The chosen face of the target, a bacterial ester cyclase, set a mixed chemical problem. One part was greasy: Leu37, Met42, Phe45, Ala72, Ile75, Leu79 and Phe85, broken up by glycines that offer little beyond backbone. Beside it lay a polar, charged part: Glu84, Thr86, Thr87, Glu110, Asp112 and Arg126, with Val114 and Gly124 nearby. A binder had to fill the first and balance charge on the second.

Target sequence: MTIDAFRREPWVAPAGLTPEIAAANVALARRFVEDALGKGDMAAFDEIVADDVWVSTGLKPGAPITSKAEYAAVIGATLGSALEFTTATMVLHECVATADGRVVARFTAEADHVGTIDGVAATGKRLVLSETHLLGFRDGKLVENYVGALNPLMWETIYAPVIAAAVL

The binder was an antibody Fv. H: marks its heavy chain and L: its light chain; residues without a prefix belong to the target. Numbering runs sequentially along each chain.

Starting binder sequence, the first baseline: VH: QVQLQESGPGLVKPSQTLSLTCTVSGGSISDSFSYWSWIRQPPGKGLEWIGVIDSDGRTNYSPSLKSRVSISWDTSKNQFSLKLSSVTPADTAVYYCARRDPEEDPGAFEYWGQGTMVTVSS VL: QSALTQPPSVSGTPGQSVTISCAGANNNFNYYERLSWYQQLPGTAPKLMIYKLSNRPSGIPDRFSGSKSGNTASLTISGLQAEDEADYYCASHGFSPPAVFGTGTKLTVL

Co-folded model of the target and the binder:
């Protein structure tokens, strides 16, 4: 992993940003979180996410995601095979516009660890996912997503056993 | 190995609550990551998923039935139960209980009860 | 609730191959990794034939196979036999709703 792999130009507010555009972007961010991510709604994902979206996420360490197709594949590999959401819930806590035309969305979700993630076999434990996304919109499309995920139970469940095996 | 058996009244009057029980043998209802579902099939029609209870007692329900359905369990009797309130003749169906375990192959509904017919009629 | 769309009926003669399609009303991220097929004989509970898109449980003949192309999953029955006459359902396990069955297909063996 290199710092240069994550180099990106500073965000510039879209030309013609208005309160109405900011409100529309908040609505898109809510649909992205609640429908695309929370319900697995690929039609919503395809409508909202730009083809050349840039995503920084812990689901792909070491390099950014740089296309919609890649983003769908990374999410699908996790949600489709390793996590189970049958009795899980998601709660969107904040979804707010920034002055520069981005949206901050904070949510929690549950998932059961039923498959392999990063070489860690299923543990059978309920994970709590706690995520904050900084979402950048241009022309009604999601073009940028900085994913902040803070999940001590996921770290303890997924990564701590690998670290313990390496030192024991 | 796991066997499921539905039980309950075969006839329920409109506006009453349909109540069914699934008795599980050859395995524990509280085994980790077991998902215990109710599924129904109206006569001559397709399968409709109703809802689920997991090994920790958490539930999720079909959106179309969510306002009328409740699934519960009794781990001491190794049973889980369906209650469907305010029934109409449209709720007439064969009701199945089924098990899914996403950690093991096949990760689908491998175990089904034989089904019980419930008729809603005045 | 969204349903997976299947043709209402298909038919074939012994020895032929038939294919039953299953198309999603919404494309769930895990739709194709957790898609299963069930056979239902008259008066009986459904029986699992295919899981995880293309895998067969022990005891299921290899003439039953599952595949996908684009947004459509398919069950193919090769070497069709009289006892294959049944109703067939696909199902997926997603987020909301957590499980969805297909509309069902009646297979007639002529």

In the starting model, the light chain covered the greasy part, with L:Phe29 on Met42, Phe45, Ala72 and Ile75, and L:Phe95 on Lys39, Gly40 and Phe85. The heavy chain covered the polar part, where H:Tyr35 hydrogen-bonded to Asp112 and H:Arg100 formed a salt bridge with Glu84. All structures and binding effects described here were computed by a prediction model; none was measured in a laboratory.

## Mutant 1: L:F95Y/L:P98S

With L:F95Y/L:P98S introduced, the model predicted much looser binding, and the baseline was kept. Both substitutions sat in CDR-L3. L:Phe95 had packed on Lys39, Gly40 and Phe85, and L:Pro98 on Thr86. The mutant gave no trustworthy placement on the target, so its new contacts could not be read. Tyrosine's added hydroxyl may have suited the greasy surroundings poorly, but the two effects were not separated.

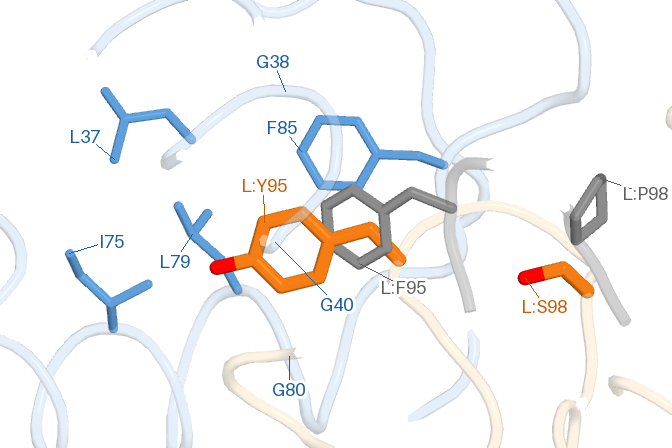
L:F95Y/L:P98S in close-up, with the old side chains gray, the new ones orange and target residues, including Leu37, Gly40, Leu79 and Phe85, blue. Dashes in these pictures mark polar contacts in a single prediction; a bond that most other predictions lack is treated as absent in the text.

## Mutant 2: L:F95Y/L:P98Y

Mutant L:F95Y/L:P98Y of the binder; predicted affinity strongly decreased relative to the baseline, which stayed in place. The tyrosine at position 95 was now paired with a large aromatic residue at 98, where L:Pro98 had packed on Thr86. Again the model found no reliable arrangement, and so no contacts to explain the drop. Tyrosine's bulk at 98 may have been hard to accommodate, though the shared L:F95Y substitution could equally have been responsible.

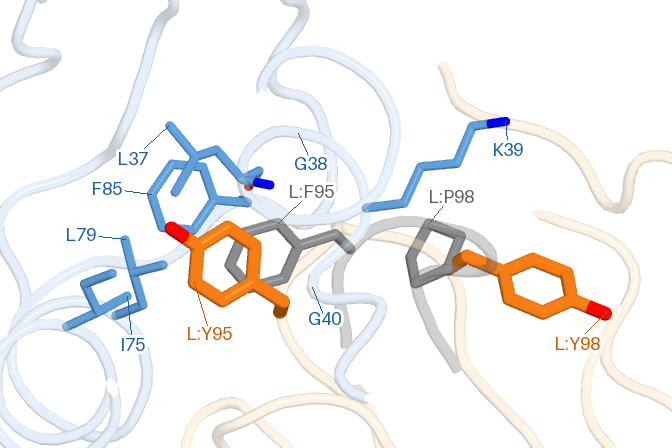
L:F95Y/L:P98Y laid onto the earlier design's pose, near target residues Leu37, Lys39, Gly40 and Phe85.

## Mutant 3: H:V52Y/L:N27Y

Once H:V52Y/L:N27Y was adopted, the binder was predicted to bind the target about as before; the baseline was retained. In CDR-H2, H:Val52 had packed on Thr86, whereas H:Tyr52 made only marginal contact with Asp112 and Arg126. In CDR-L1, L:Asn27 lost its backbone-to-backbone hydrogen bond with Met42. The binder shifted on the target: H:Asn60 gained packing on Thr86 and hydrogen bonds to Thr87, while H:Asp54 lost its Thr87 contacts and H:Tyr35 its packing on Thr86. These gains and losses probably offset one another.

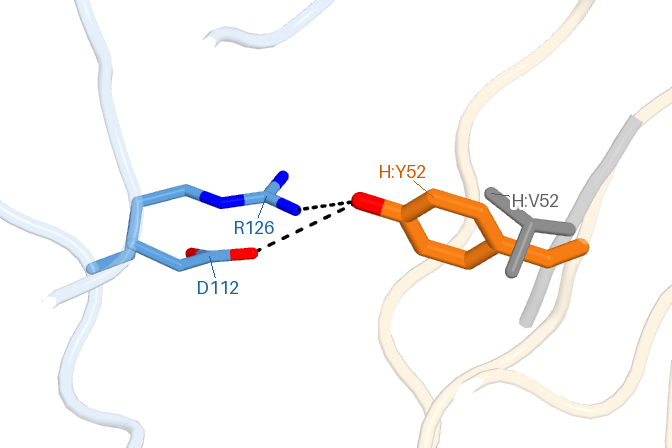
H:V52Y, with the old binder laid onto the new pose, near target residues Asp112 and Arg126.

## Mutant 4: L:N30S/L:R34K

Tried L:N30S/L:R34K; binding to the target rose, per model, and this mutant became the new baseline. Both positions lay in CDR-L1. L:Ser30 touched Gly80 more lightly than L:Asn30 had. L:Lys34 kept the salt bridge with Glu84 and the hydrogen bond to the backbone of Leu83, but not the one to the backbone of Gly80. Elsewhere, H:Asp54 no longer sat close to the like-charged Asp112, and that relief may have contributed. Neither substitution could be credited alone.

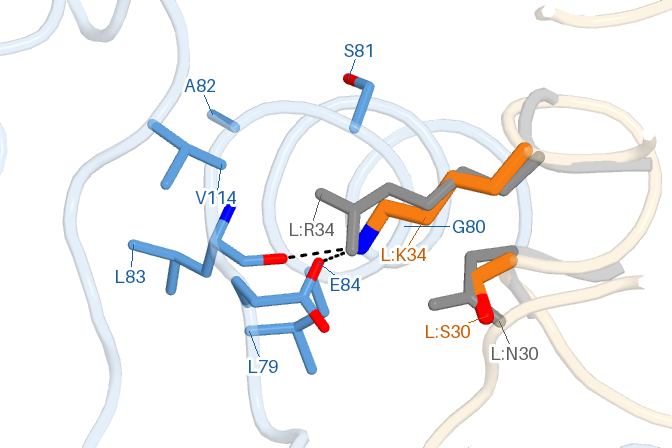
L:R34K/L:N30S near target residues Gly80, Ser81, Leu83 and Glu84.

## Mutant 5: H:D54L/H:E103F

With H:D54L/H:E103F introduced, much looser binding was predicted, and the baseline did not change. In CDR-H2, H:Asp54 had hydrogen-bonded to Thr87, packed on it and formed a salt bridge with Arg126. In CDR-H3, H:Glu103 had only grazed Val114, Thr123 and Gly124. The mutant had no dependable modelled pose. Leucine carries no charge to pair with Arg126, a plausible source of the loss, although H:E103F was not tested separately.

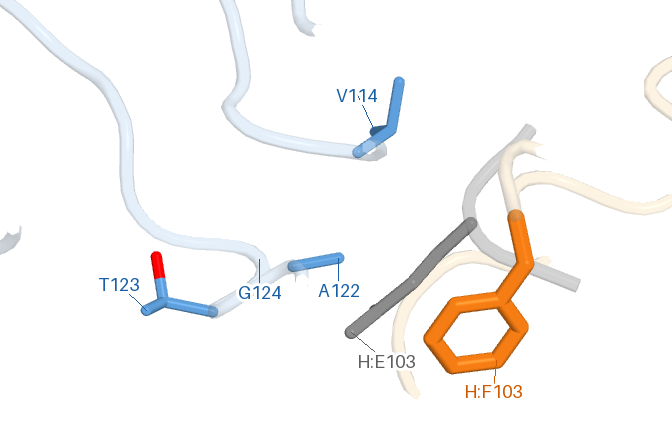
H:E103F near target residues Val114, Ala122, Thr123 and Gly124.

## Mutant 6: H:P102I/H:D105E/H:G107L

Mutant H:P102I/H:D105E/H:G107L of the binder; predicted affinity increased relative to the baseline, and the mutant replaced it. All three substitutions were in CDR-H3. H:Pro102 had packed on Glu84 and Val114; H:Ile102 packed on Asp112 and Val114. Position 105 had no steady target contact before or after. H:Gly107 had made none either, but H:Leu107 packed on Val114. This added nonpolar contact may have helped, though the three effects were not isolated.

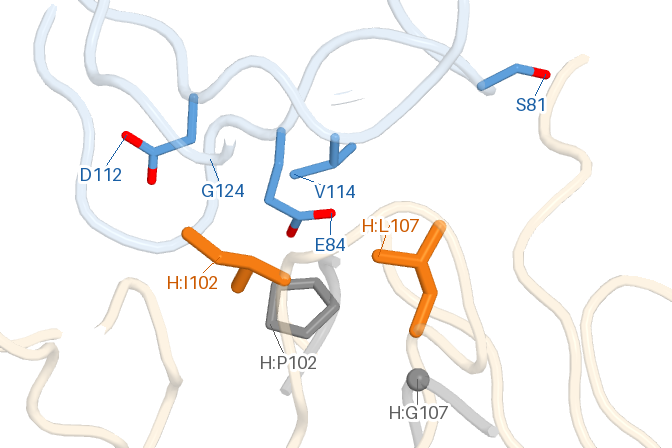
H:P102I/H:G107L near target residues Glu84, Asp112, Val114 and Gly124.

## Mutant 7: H:V52E/L:Y32H

Once H:V52E/L:Y32H was adopted, the binder was predicted to bind the target far more loosely, so the baseline stood. H:Val52 had packed on Thr86; H:Glu52 held no steady contact. L:Tyr32, in CDR-L1, had hydrogen-bonded to the backbone of Gly40, while L:His32 packed on Met42 instead. H:Asp56 gained a salt bridge with Arg126, but H:Asp54 and H:Tyr35 lost their contacts with Thr87. A charged glutamate was probably a poor substitute for valine's nonpolar packing, with the share due to L:Y32H unknown.

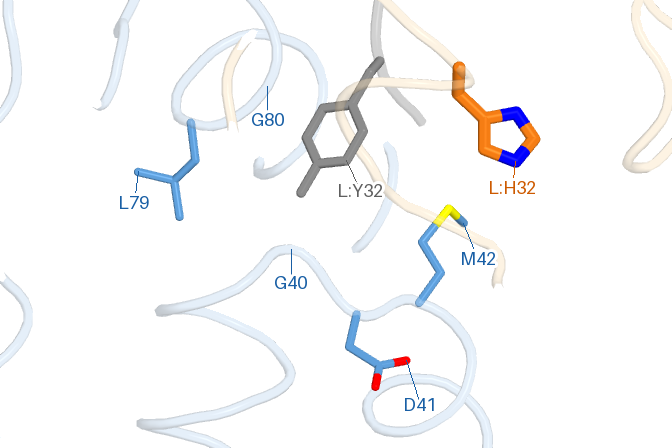
L:Y32H near target residues Gly40, Asp41, Met42 and Gly80.

## Mutant 8: H:R100G/L:Y32R/L:P98H

Tried H:R100G/L:Y32R/L:P98H; binding to the target dropped sharply, per model, and the baseline remained. H:Arg100 in CDR-H3 had formed a salt bridge with Glu84, L:Tyr32 had hydrogen-bonded to the backbone of Gly40, and L:Pro98 had packed on Thr86. None of the three replacements held a steady contact. H:Tyr35 also lost packing on Glu84 and Thr86, as did H:Val52 on Thr86. Glycine could not answer the charge of Glu84, which probably mattered, but the three substitutions were not separated.

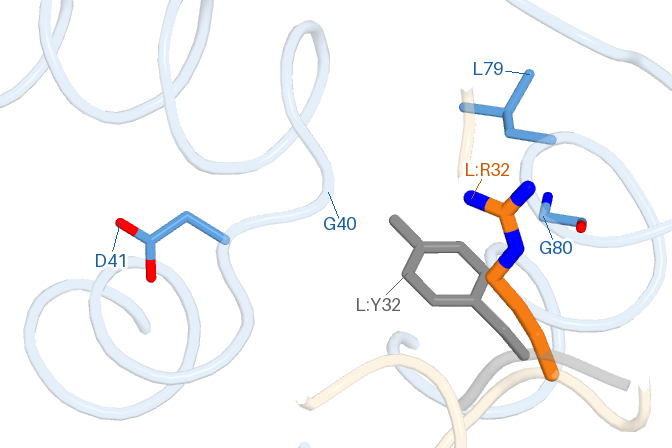
L:Y32R near target residues Gly40, Asp41, Leu79 and Gly80.

## Mutant 9: L:F95L/L:P98I

With L:F95L/L:P98I introduced, the model predicted much looser binding, and the baseline was kept. L:Leu95 still packed on Lys39, Gly40, Leu79 and Phe85, losing only Gly38. L:Ile98 lost the contact with Thr86, which neighboring L:Pro97 took up. On the heavy chain, H:Tyr35 lost packing on Thr86 and Thr87, and H:Val52 on Thr86. Leucine's lack of an aromatic ring may have weakened the greasy contact, but the pair left the cause open.

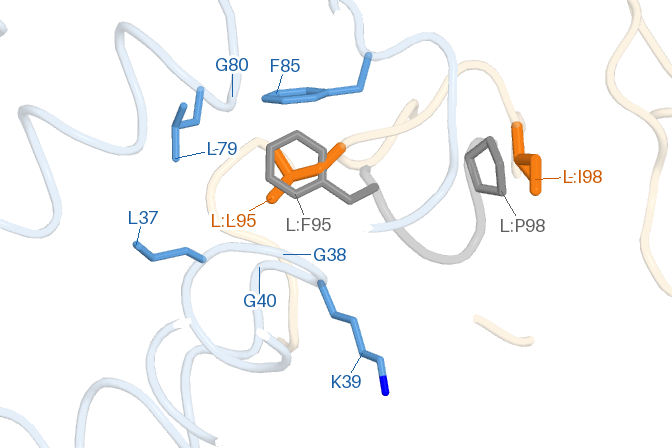
L:F95L/L:P98I near target residues Gly38, Lys39, Leu79 and Phe85.

## Mutant 10: H:F33Y/L:E33H

Mutant H:F33Y/L:E33H of the binder; predicted affinity increased relative to the baseline, and the mutant took its place. In CDR-H1, H:Tyr33 packed on Gly124 just as H:Phe33 had. In CDR-L1, L:Glu33 had only brushed Gly80 and Ser81, whereas L:His33 packed on Gly76, Gly80 and Ser81 and hydrogen-bonded to the backbone of Gly76. L:Asn27 regained its backbone pairing with Met42, and L:Phe29 added packing on Gly40 and Gly76. Histidine's ring, able both to pack and to hydrogen-bond, was the likelier contributor, though not proven so.

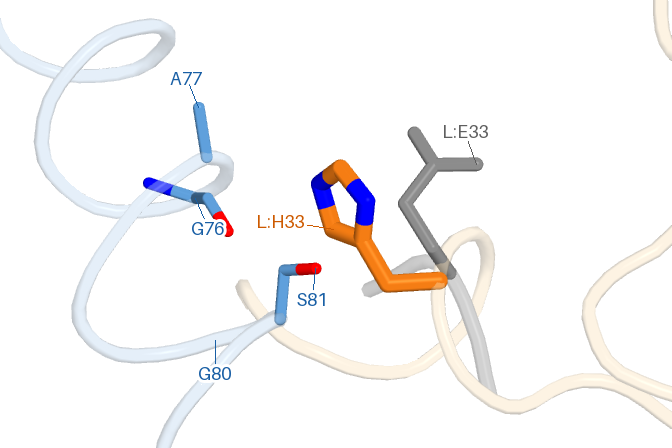
L:E33H near target residues Gly76, Ala77, Gly80 and Ser81.

## Mutant 11: H:L107E/L:F29V

Once H:L107E/L:F29V was adopted, the binder was predicted to bind the target far more loosely; the baseline was unchanged. H:Leu107 had packed on Val114, which H:Glu107 merely grazed. L:Phe29 had packed on Gly40, Met42, Phe45, Ala72, Ile75 and Gly76; L:Val29 held none of them. L:Asn27 and L:Asn28 lost hydrogen bonds nearby, while L:Tyr31 gained contacts with Met42 and Asp46. Valine was probably too small to replace phenylalanine, although H:L107E may have added to the loss.

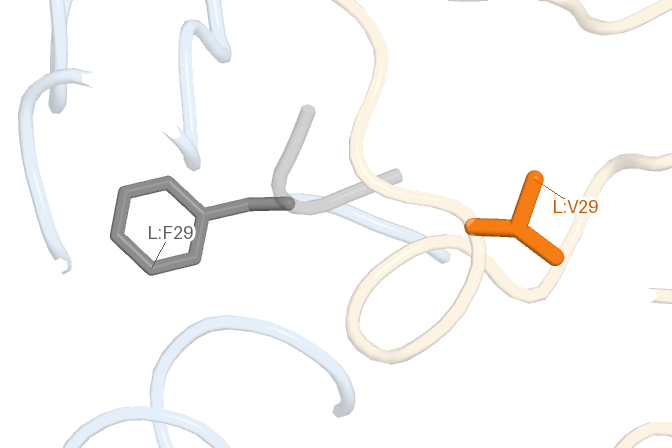
L:F29V, with the old binder laid onto the new pose and no target residue close enough to be drawn.

## Mutant 12: H:I102P/L:K34R

Tried H:I102P/L:K34R; binding to the target dropped sharply, per model, and the baseline was retained. H:Ile102 had packed on Asp112, while H:Pro102 made only slight contact with Val114. L:Arg34 kept the Glu84 salt bridge, the packing on Ser81 and the hydrogen bond to the backbone of Leu83, but exchanged the backbone of Gly80 for that of Ser81. L:His33 lost packing on Gly80, and L:Phe95 on Leu37. These modest changes did not account for so large a drop.

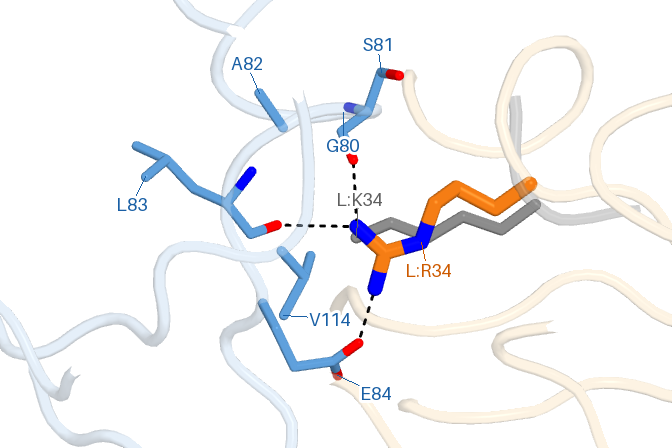
L:K34R near target residues Gly80, Ser81, Leu83 and Glu84.

## Mutant 13: H:R58G/L:F95R

With H:R58G/L:F95R introduced, looser binding was predicted, and the baseline stayed. H:Arg58 in CDR-H2 had formed a salt bridge with Glu110 and packed on Arg126, despite the like charge there; H:Gly58 only skimmed Thr87. L:Arg95 hydrogen-bonded to the backbone of Leu37 and still packed on Gly38, Lys39 and Phe85, but lost Gly40, Leu79 and Gly80. New contacts, including H:Glu104 with Thr116, did not compensate. Losing the charge pair with Glu110 may have contributed, alongside the change at L:95.

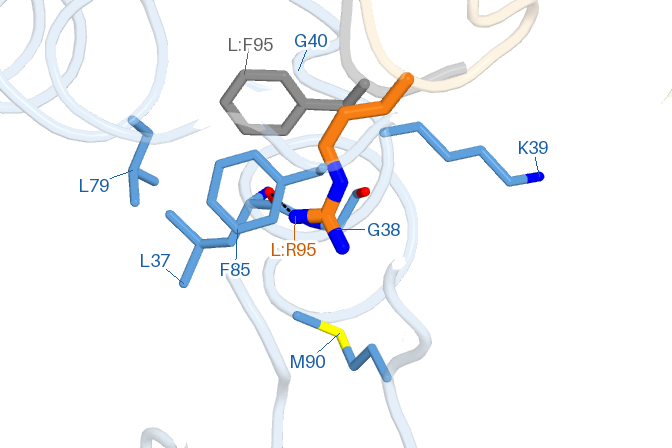
L:F95R near target residues Leu37, Lys39, Leu79 and Phe85.

## Mutant 14: H:Y35D/L:F29Y

Mutant H:Y35D/L:F29Y of the binder; predicted affinity strongly decreased relative to the baseline, which was not replaced. In CDR-H1, H:Tyr35 had packed on Glu84, Thr86 and Thr87 and hydrogen-bonded to Asp112. L:Phe29 had filled the greasy patch around Met42, Phe45 and Ile75. The model could not place this mutant with confidence. An aspartate facing Glu84 and Asp112 would be expected to suffer charge repulsion, but the part played by L:F29Y remained unresolved.

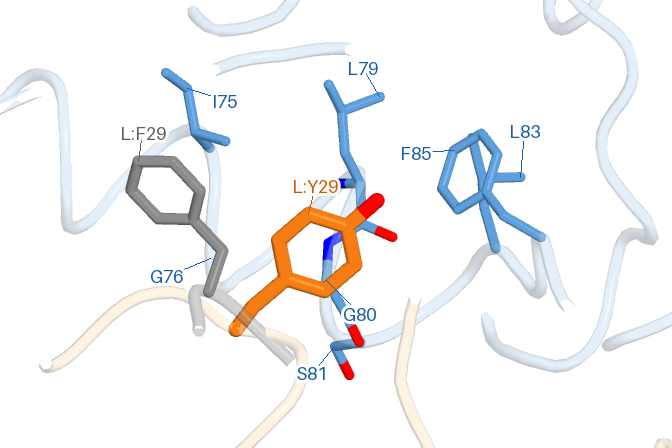
L:F29Y laid onto the earlier design's pose, near target residues Ile75, Gly76, Leu79 and Phe85.

## Overall best and design lessons

The best design overall was mutant 10, which carried the substitutions of mutants 4, 6 and 10 and was predicted to bind far more tightly than the starting binder.

Final binder sequence: VH: QVQLQESGPGLVKPSQTLSLTCTVSGGSISDSYSYWSWIRQPPGKGLEWIGVIDSDGRTNYSPSLKSRVSISWDTSKNQFSLKLSSVTPADTAVYYCARRDIEEEPLAFEYWGQGTMVTVSS VL: QSALTQPPSVSGTPGQSVTISCAGANNNFSYYHKLSWYQQLPGTAPKLMIYKLSNRPSGIPDRFSGSKSGNTASLTISGLQAEDEADYYCASHGFSPPAVFGTGTKLTVL

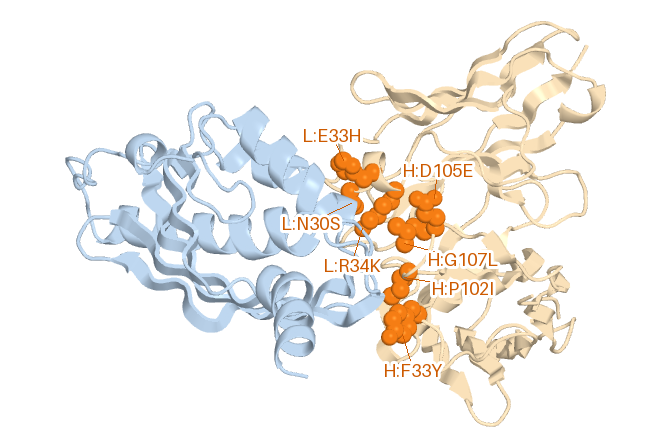
The whole final complex, with the target pale blue, the binder pale orange and the side chains that differ from the start shown as orange spheres.

For this target, the predictions favored a large aromatic side chain at L:29 and L:95, over the greasy patch from Leu37 to Phe85. Phenylalanine was retained at both. Valine and tyrosine at L:29, and tyrosine, leucine and arginine at L:95, all appeared in weaker mutants, though always with a second substitution. Proline at L:98 was likewise never improved upon by serine, tyrosine, histidine or isoleucine.

Charge needed to be complementary. The predictions favored a positive residue at L:34 and H:100 facing Glu84, a positive one at H:58 facing Glu110, and a negative one at H:54 facing Arg126. Lysine at L:34 came with a gain and its reversal to arginine with a loss, but both were paired changes. H:Tyr35 was best left to pack on the threonines and hydrogen-bond to Asp112; an acid there was disfavored.

Near Val114, nonpolar residues at H:102 and H:107 accompanied a gain, and histidine at L:33 suited the glycine-rich stretch around Gly76 and Gly80. H:52 tolerated tyrosine in one pairing, but glutamate there came with a large loss. The predictions therefore advised against shrinking or charging the aromatic anchors, removing charge partners, and adding acids beside Glu84 and Asp112.